Side-chain edits in a minibinder against a phage gp6-like head-tail connector protein

The starting design was a 72-residue minibinder that laid its first two helices against the helical C-terminal end of its target, a phage gp6-like head-tail connector protein from Erysipelotrichales.

Target sequence, possibly one domain of the protein: MDNMAKLTILKNNLQMLNNTNDEYLDSLLEQAESLMKREGIQNDETMDYHMAQIDYAAFLFRKRANLEAPFPDHLRWELNNLLFSQKAR

Starting design: MSEKERKRMEYIKRNVKLMAEVLKKNDSEENREMIKEFLRKYLPDKKEREEVKKSLSEEDRKLFEEILKEVD

This is the structural model for those sequences.
């Protein structure tokens, strides 16, 4: 999945109708990849990886608006599935 | 059960099946500790553990039960 497709899905997730935050959202996608790498999750170019990256970036966006935002359970389990699937290879 | 809870249980079942695969293919002290930490933190409830066991093959269930002994 290319970066434009990731950005499009991320904007839809956040219900954004314009391009005002595009550069910032791109930076959140990069941060999400870096944070996932720190957890041991490699970018294997699978759809599951890219969807987790997008969901992580969406969380990072929402967290800046609400510092009390908890890490979503479904995102934690999505990341755990990726990690263990990669380690089982 | 709500749709949210059903999806959560599906993710948990997939995760535990993958943990069993890790133990079969790449069993290390690091991987065992990682698996145990996740089970302690994210699957502490005995009722949910029993539900997960029912979804597993006999082989995977034995591995899951073995690692759970090390969690408790």
């Amino acid at each position: 999945m290319d970066n434009m497709a990731k950005l499009t899905i991320l904007k839809n997730n956040l219900q954004m109708l314009n391009n005002t935050n595009d550069e910032y959202l791109d930076s959140l996608l990069e941060q999400a990849e870096s944070l996932m790498k720190r957890e041991g999750i490699q970018n294997d170019e699978t759809m599951d990886y890219h969807m987790a990256q997008i969901d992580y970036a969406a969380f990072l966006f929402r967290k800046r608006a609400n510092l009390e935002a908890p890490f979503p359970d479904h995102l934690r389990w999505e990341l755990n599935n990726l990690l263990f699937s990669q380690k089982a290879r | 059960m709500s749709e949210k809870e059903r999806k959560r249980m599906e993710y948990i079942k997939r995760n535990v099946k993958l943990m069993a695969e890790v133990l079969k293919k790449n069993d290390s002290e690091e991987n065992r500790e990682m698996i145990k930490e996740f089970l302690r933190k994210y699957l502490p409830d005995k009722k949910e553990r029993e539900e997960v066991k029912k979804s597993l093959s006999e082989e995977d269930r034995k591995l899951f039960e073995e690692i759970l002994k090390e969690v408790d």

The interface centered on two aromatic residues of the target, W77 and F84. The binder met W77 with Y11, I12, N15 and Y42, and surrounded F84 with N15, L18, M19 and V22 from helix 1 and M34, I35 and F38 from helix 2. All structures and effects described here were computed, not measured. Each variant was built on and compared with the best design so far, called the template.

1. R to L at position 14 gave a predicted loss. This helix 1 arginine had only grazed target D48 and N81, yet the leucine variant could not be placed reliably. A hydrophobic side chain may be a poor match for that polar edge.

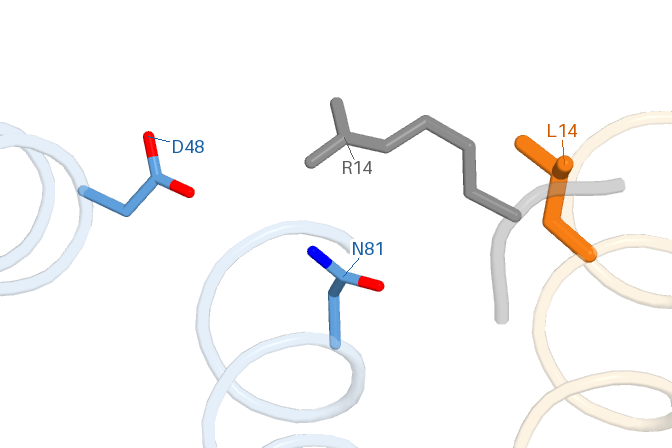
R to L at position 14 near target D48 and N81, with the old side chain gray, the new one orange and target residues blue. These views use one predicted model apiece and draw its polar contacts as dashes; the discussion ignores those that don't recur across predictions.

2. K to L at position 25 ranked worse. The lysine, at the end of helix 1, had brushed target A88, and with leucine the binding geometry became uncertain. So faint a contact does not explain the loss.

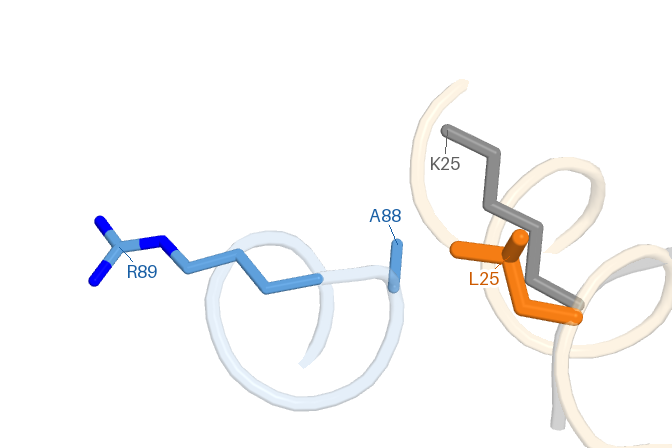
K to L at position 25, with the variant overlaid on the template's pose near target A88 and R89.

3. M to I at position 34 was favored by the calculation and became the template. Methionine had reached from helix 2 to target L83, F84 and K87, whereas isoleucine gave up L83 and kept the others. Elsewhere, binder R8 settled against target W77, and binder N15 met target N81 and hydrogen-bonded to its backbone. The shorter, stiffer side chain may have let helix 1 seat better.

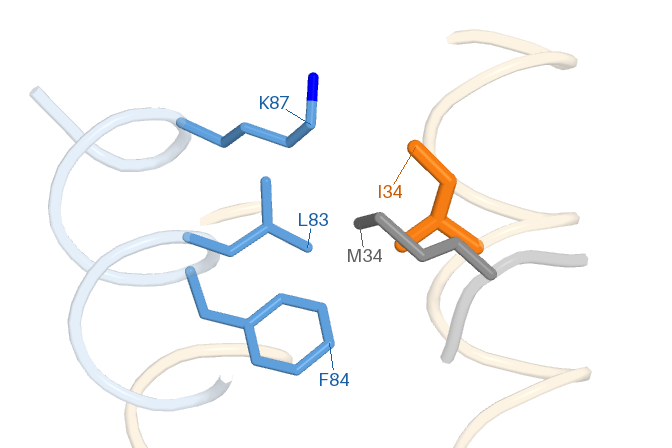
M to I at position 34, beside target L83, F84 and K87.

4. Y to M at position 11 brought a predicted gain and was carried forward. Both side chains lay against target W77 from helix 1, and binder N15 lost its packing against target N81. Flexible methionine may conform better to the indole ring, though the contacts alone do not show why it did better.

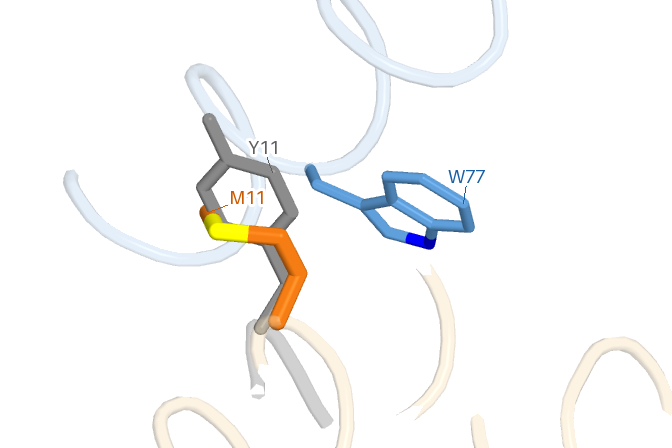
Y to M at position 11, beside target W77.

5. V to I at position 22 ranked far worse. Isoleucine kept valine's contacts from helix 1 to target F84, K87 and A88, but its surroundings shifted. Although binder N15 gained contact with target F84, it lost its hydrogen bond to the target N81 backbone, while binder L18 and N31 came away from target N81 and K87, respectively. In this template, the extra bulk seems to have disturbed the neighbors.

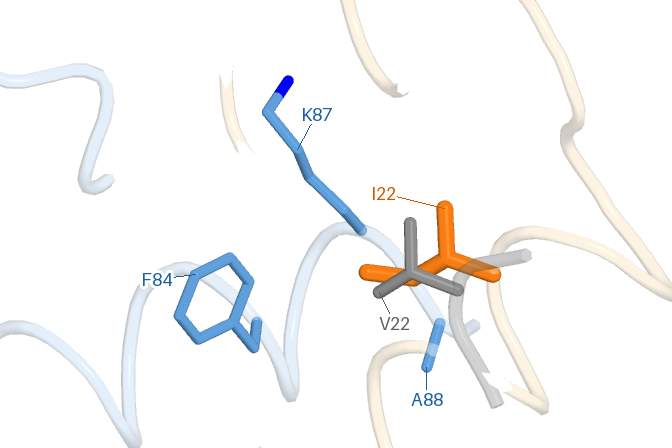
V to I at position 22, with target F84, K87 and A88.

6. With M to A at position 19, predicted affinity was higher, and the variant became the template. Alanine on helix 1 still touched target F84, as methionine had. The hydrogen bond from binder N15 moved from the backbone of target N81 to that of W77, and binder N15 and F38 lost contact with target N80. A methyl group may be enough here, leaving the target's phenyl ring more room.

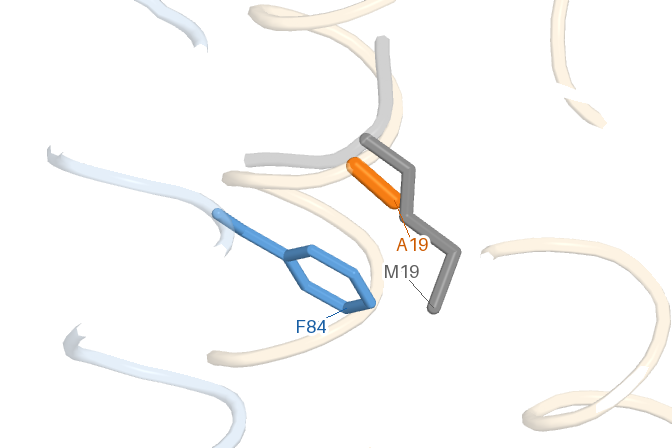
M to A at position 19, next to target F84.

7. N to Y at position 31 produced a large predicted loss. The helix 2 asparagine had both rested against and hydrogen-bonded to target K87, and tyrosine yielded no dependable model of the complex. A bulky ring probably cannot reproduce that short-range polar contact.

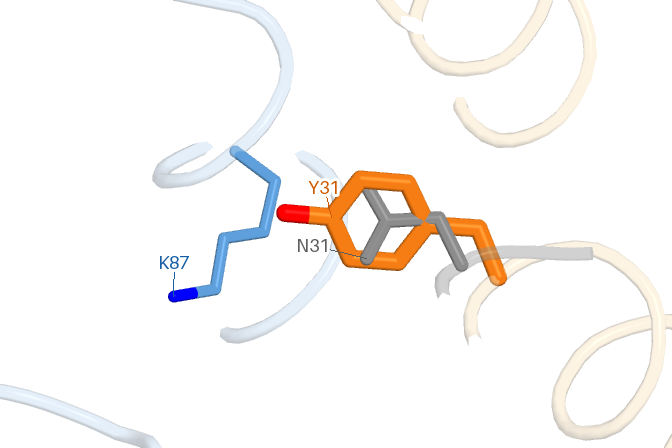
N to Y at position 31, next to target K87.

8. F to Y at position 38 was strongly disfavored. Phenylalanine on helix 2 had lain against target F84, and adding just a hydroxyl left the docking uncertain. The likely cost was putting a polar group into a snug, nonpolar contact.

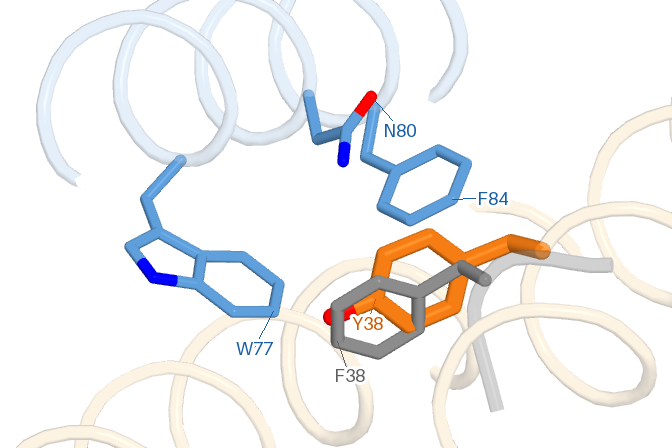
F to Y at position 38, with target W77, N80 and F84.

9. I to V at position 35 was far inferior by the score. Isoleucine had formed part of the helix 2 wall around target F84, and the valine variant found no well-defined placement. Removing a single carbon may have left a gap beside the ring.

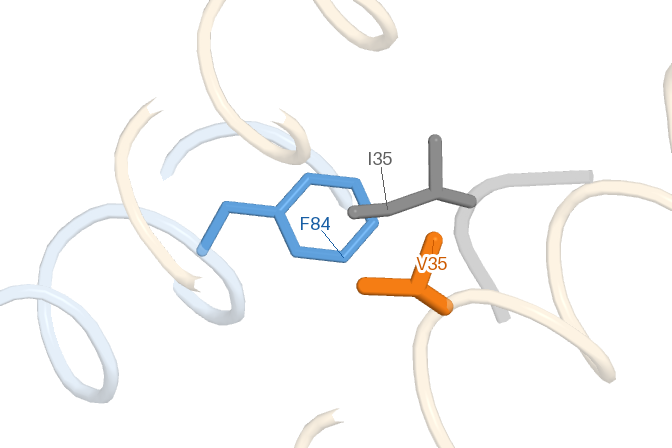
I to V at position 35, beside target F84.

10. L to P at position 18 lowered predicted affinity. Leucine had spanned target N81, F84 and S85, while proline reached only F84. Besides covering less surface, proline lacks a backbone amide hydrogen and probably strained helix 1.

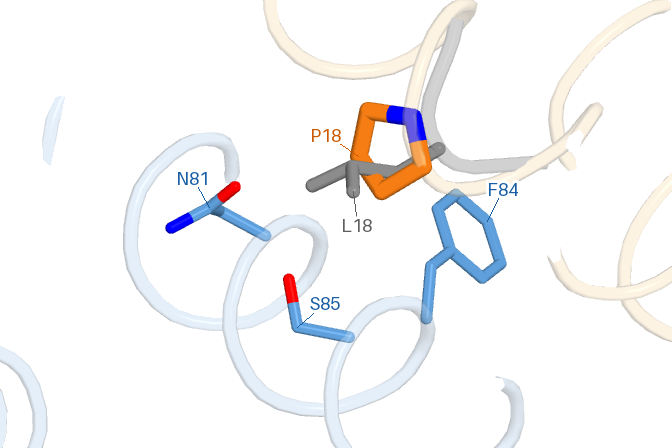
L to P at position 18, with target N81, F84 and S85.

11. I to W at position 35 ranked far below the template. Tryptophan retained the contact with target F84. Binder M11 gained packing against target E78 and a backbone hydrogen bond to target N81, and binder R14 formed a salt bridge with target D48. However, binder N15 and N26 lost their hydrogen bonds to the backbone of target W77 and K87, respectively, and binder N31 left K87. The large ring apparently pushed the binder into a poorer arrangement. Taken with valine, this suggests a narrow size tolerance.

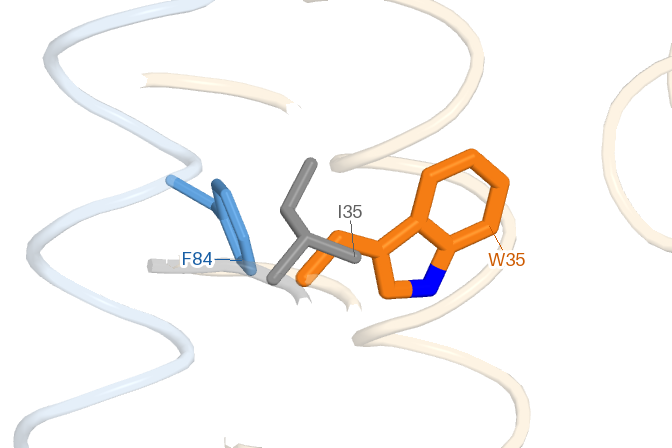
I to W at position 35, beside target F84.

12. For F to D at position 38, predicted affinity was much lower. Aspartate still touched target F84 and added a hydrogen bond to target N80. Binder R8 traded target W77 for a salt bridge with target D73, and binder M11 engaged target E78 and N81, but binder N15 and N26 again lost their hydrogen bonds to the target backbone. The new polar contacts seem not to have made up for the missing phenyl ring.

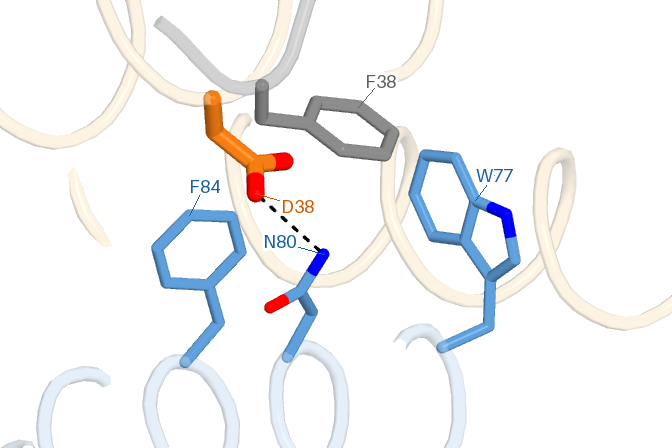
F to D at position 38, with target W77, N80 and F84.

13. K to R at position 17 left the ranking essentially unchanged, and the template kept its lysine. Neither side chain made lasting contact with the target from this helix 1 site, so exchanging one positive charge for another plausibly mattered little.

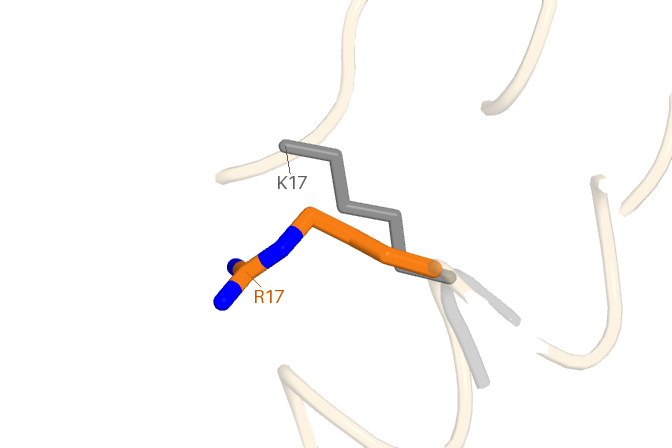
K to R at position 17, with no target residue near enough to draw.

14. V to E at position 22 led to a large predicted loss. Valine had nestled among target F84, K87 and A88, and the glutamate variant could not be docked with confidence. Despite the nearby lysine, the site probably calls for nonpolar packing, where a carboxylate would be costly to strip of water.

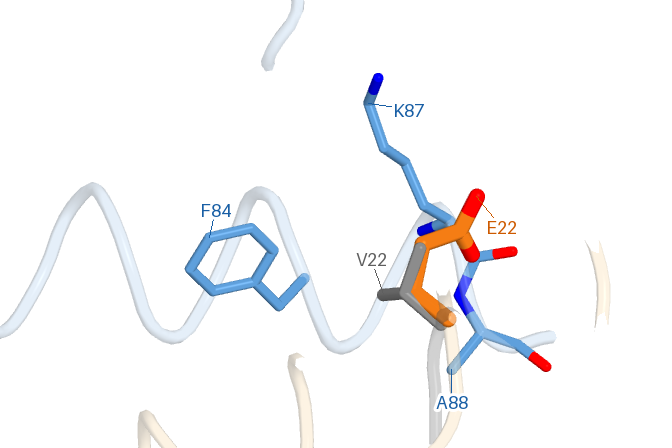
V to E at position 22, with target F84, K87 and A88.

15. I to P at position 12 was disfavored. Proline kept isoleucine's contact with target W77, but binder R8 lost its own. Binder N15, I34 and F38 picked up contacts with target N80, K87 and W77, respectively. These changes do not readily explain the loss, which may reflect distortion of helix 1 by proline.

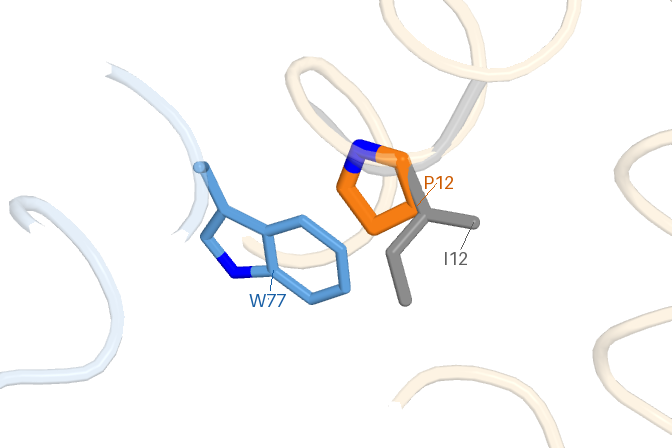
I to P at position 12, next to target W77.

16. E to Y at position 21 ranked much worse. The helix 1 glutamate had only skimmed target A88, yet with tyrosine the complex was poorly defined. The contacts offer no explanation for so large an effect.

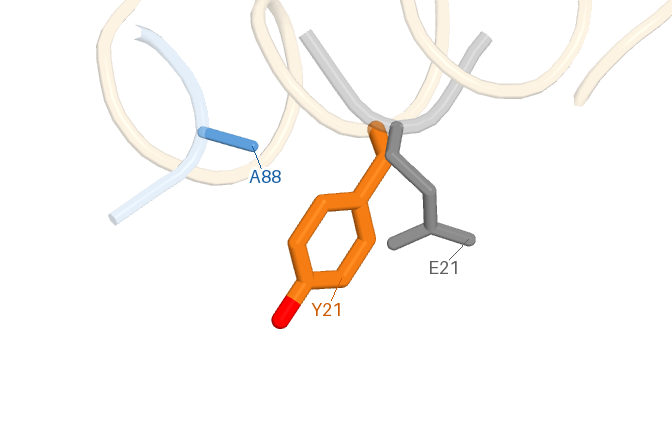
E to Y at position 21, near target A88.

17. V to I at position 22, now made on the template carrying A19, was superior by the score and was kept. Like valine, isoleucine touched target F84, K87 and A88. Binder N15 came against target N80 and moved its hydrogen bond from the W77 backbone to that of N80, and binder N26 gained a hydrogen bond to the backbone of target R89. Binder R8 and L18 lost contact with target W77 and N81, respectively. Only position 19 distinguished this design from variant 5, so the outcome depended on that residue. Alanine, one helical turn away, probably freed space that methionine had occupied.

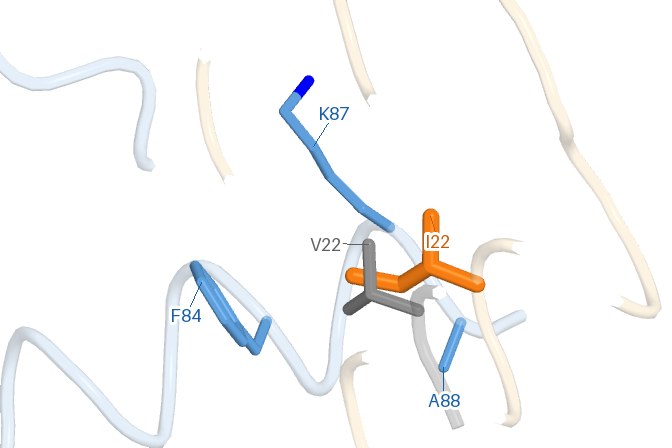
V to I at position 22, shown with target F84, K87 and A88.

18. N to Q at position 31 sharply lowered predicted affinity. In this template asparagine made only glancing contact with target K87, yet lengthening it by one carbon left no trustworthy pose. That contact hardly accounts for the result, though glutamine and tyrosine together suggest that longer side chains fit poorly here.

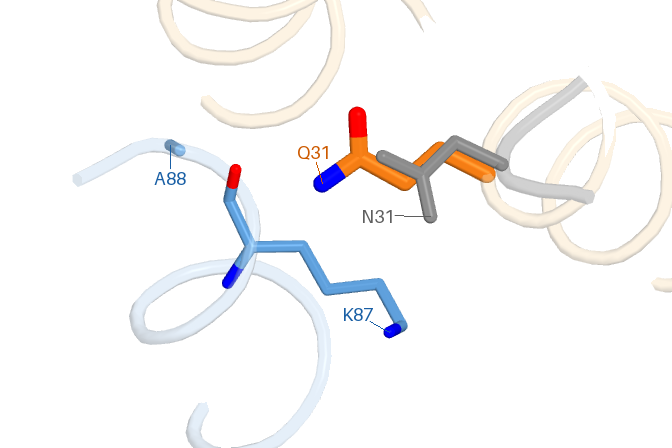
N to Q at position 31, with the variant overlaid on the template's pose near target K87 and A88.

19. I to E at position 34 was heavily disfavored by the calculation. Isoleucine had rested against target F84, and with glutamate the binder's placement was unresolved. As at position 22, a charge probably did not suit the nonpolar lining around that ring.

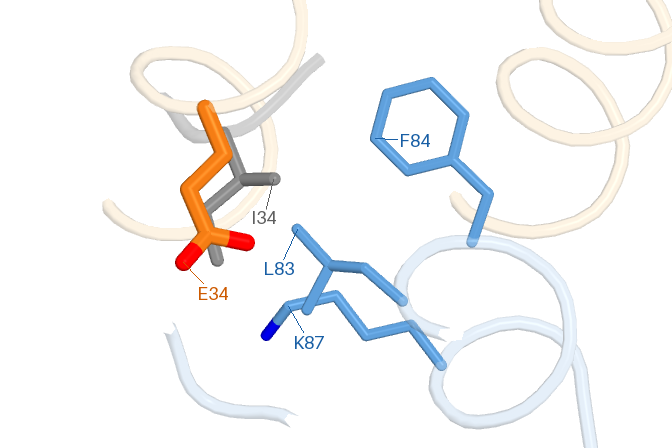
I to E at position 34, with target L83, F84 and K87.

The best design overall was variant 17: MSEKERKRMEMIKRNVKLAAEILKKNDSEENREIIKEFLRKYLPDKKEREEVKKSLSEEDRKLFEEILKEVD

It carried M to I at position 34, Y to M at position 11, M to A at position 19 and V to I at position 22. It ranked far better than the starting design, and its interface was predicted with confidence.

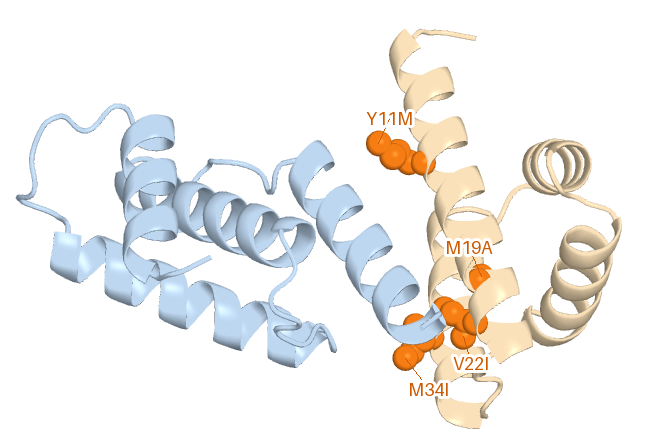
The final complex, with the target pale blue, the binder pale orange and the side chains that differ from the start as orange spheres.

Against this target, the predictions favor a closely fitted nonpolar pocket for target F84, built from binder L18, A19 and I22 on helix 1 and I34, I35 and F38 on helix 2. Size matters as much as hydrophobicity. Position 35 prefers isoleucine to both the smaller and the larger residue tried, position 38 prefers phenylalanine even to tyrosine, and isoleucine at 22 is favored with alanine at 19 but not with methionine. Target W77 is covered by binder M11, I12, F38 and Y42, with methionine preferred to tyrosine at 11.

Around this core, the best model has hydrogen bonds from binder N15 to the backbone of target N80, from binder Y42 to N80, and from binder N26 in the loop to the backbone of target K87 and R89, although these binder positions were never edited. The predictions favor keeping the binder's polar rim residues R14, E21, K25 and N31, however light their contacts look. They disfavor acidic side chains at 22, 34 and 38, proline at 12 or 18 in helix 1, and new salt bridges that come at the expense of the fit around target F84.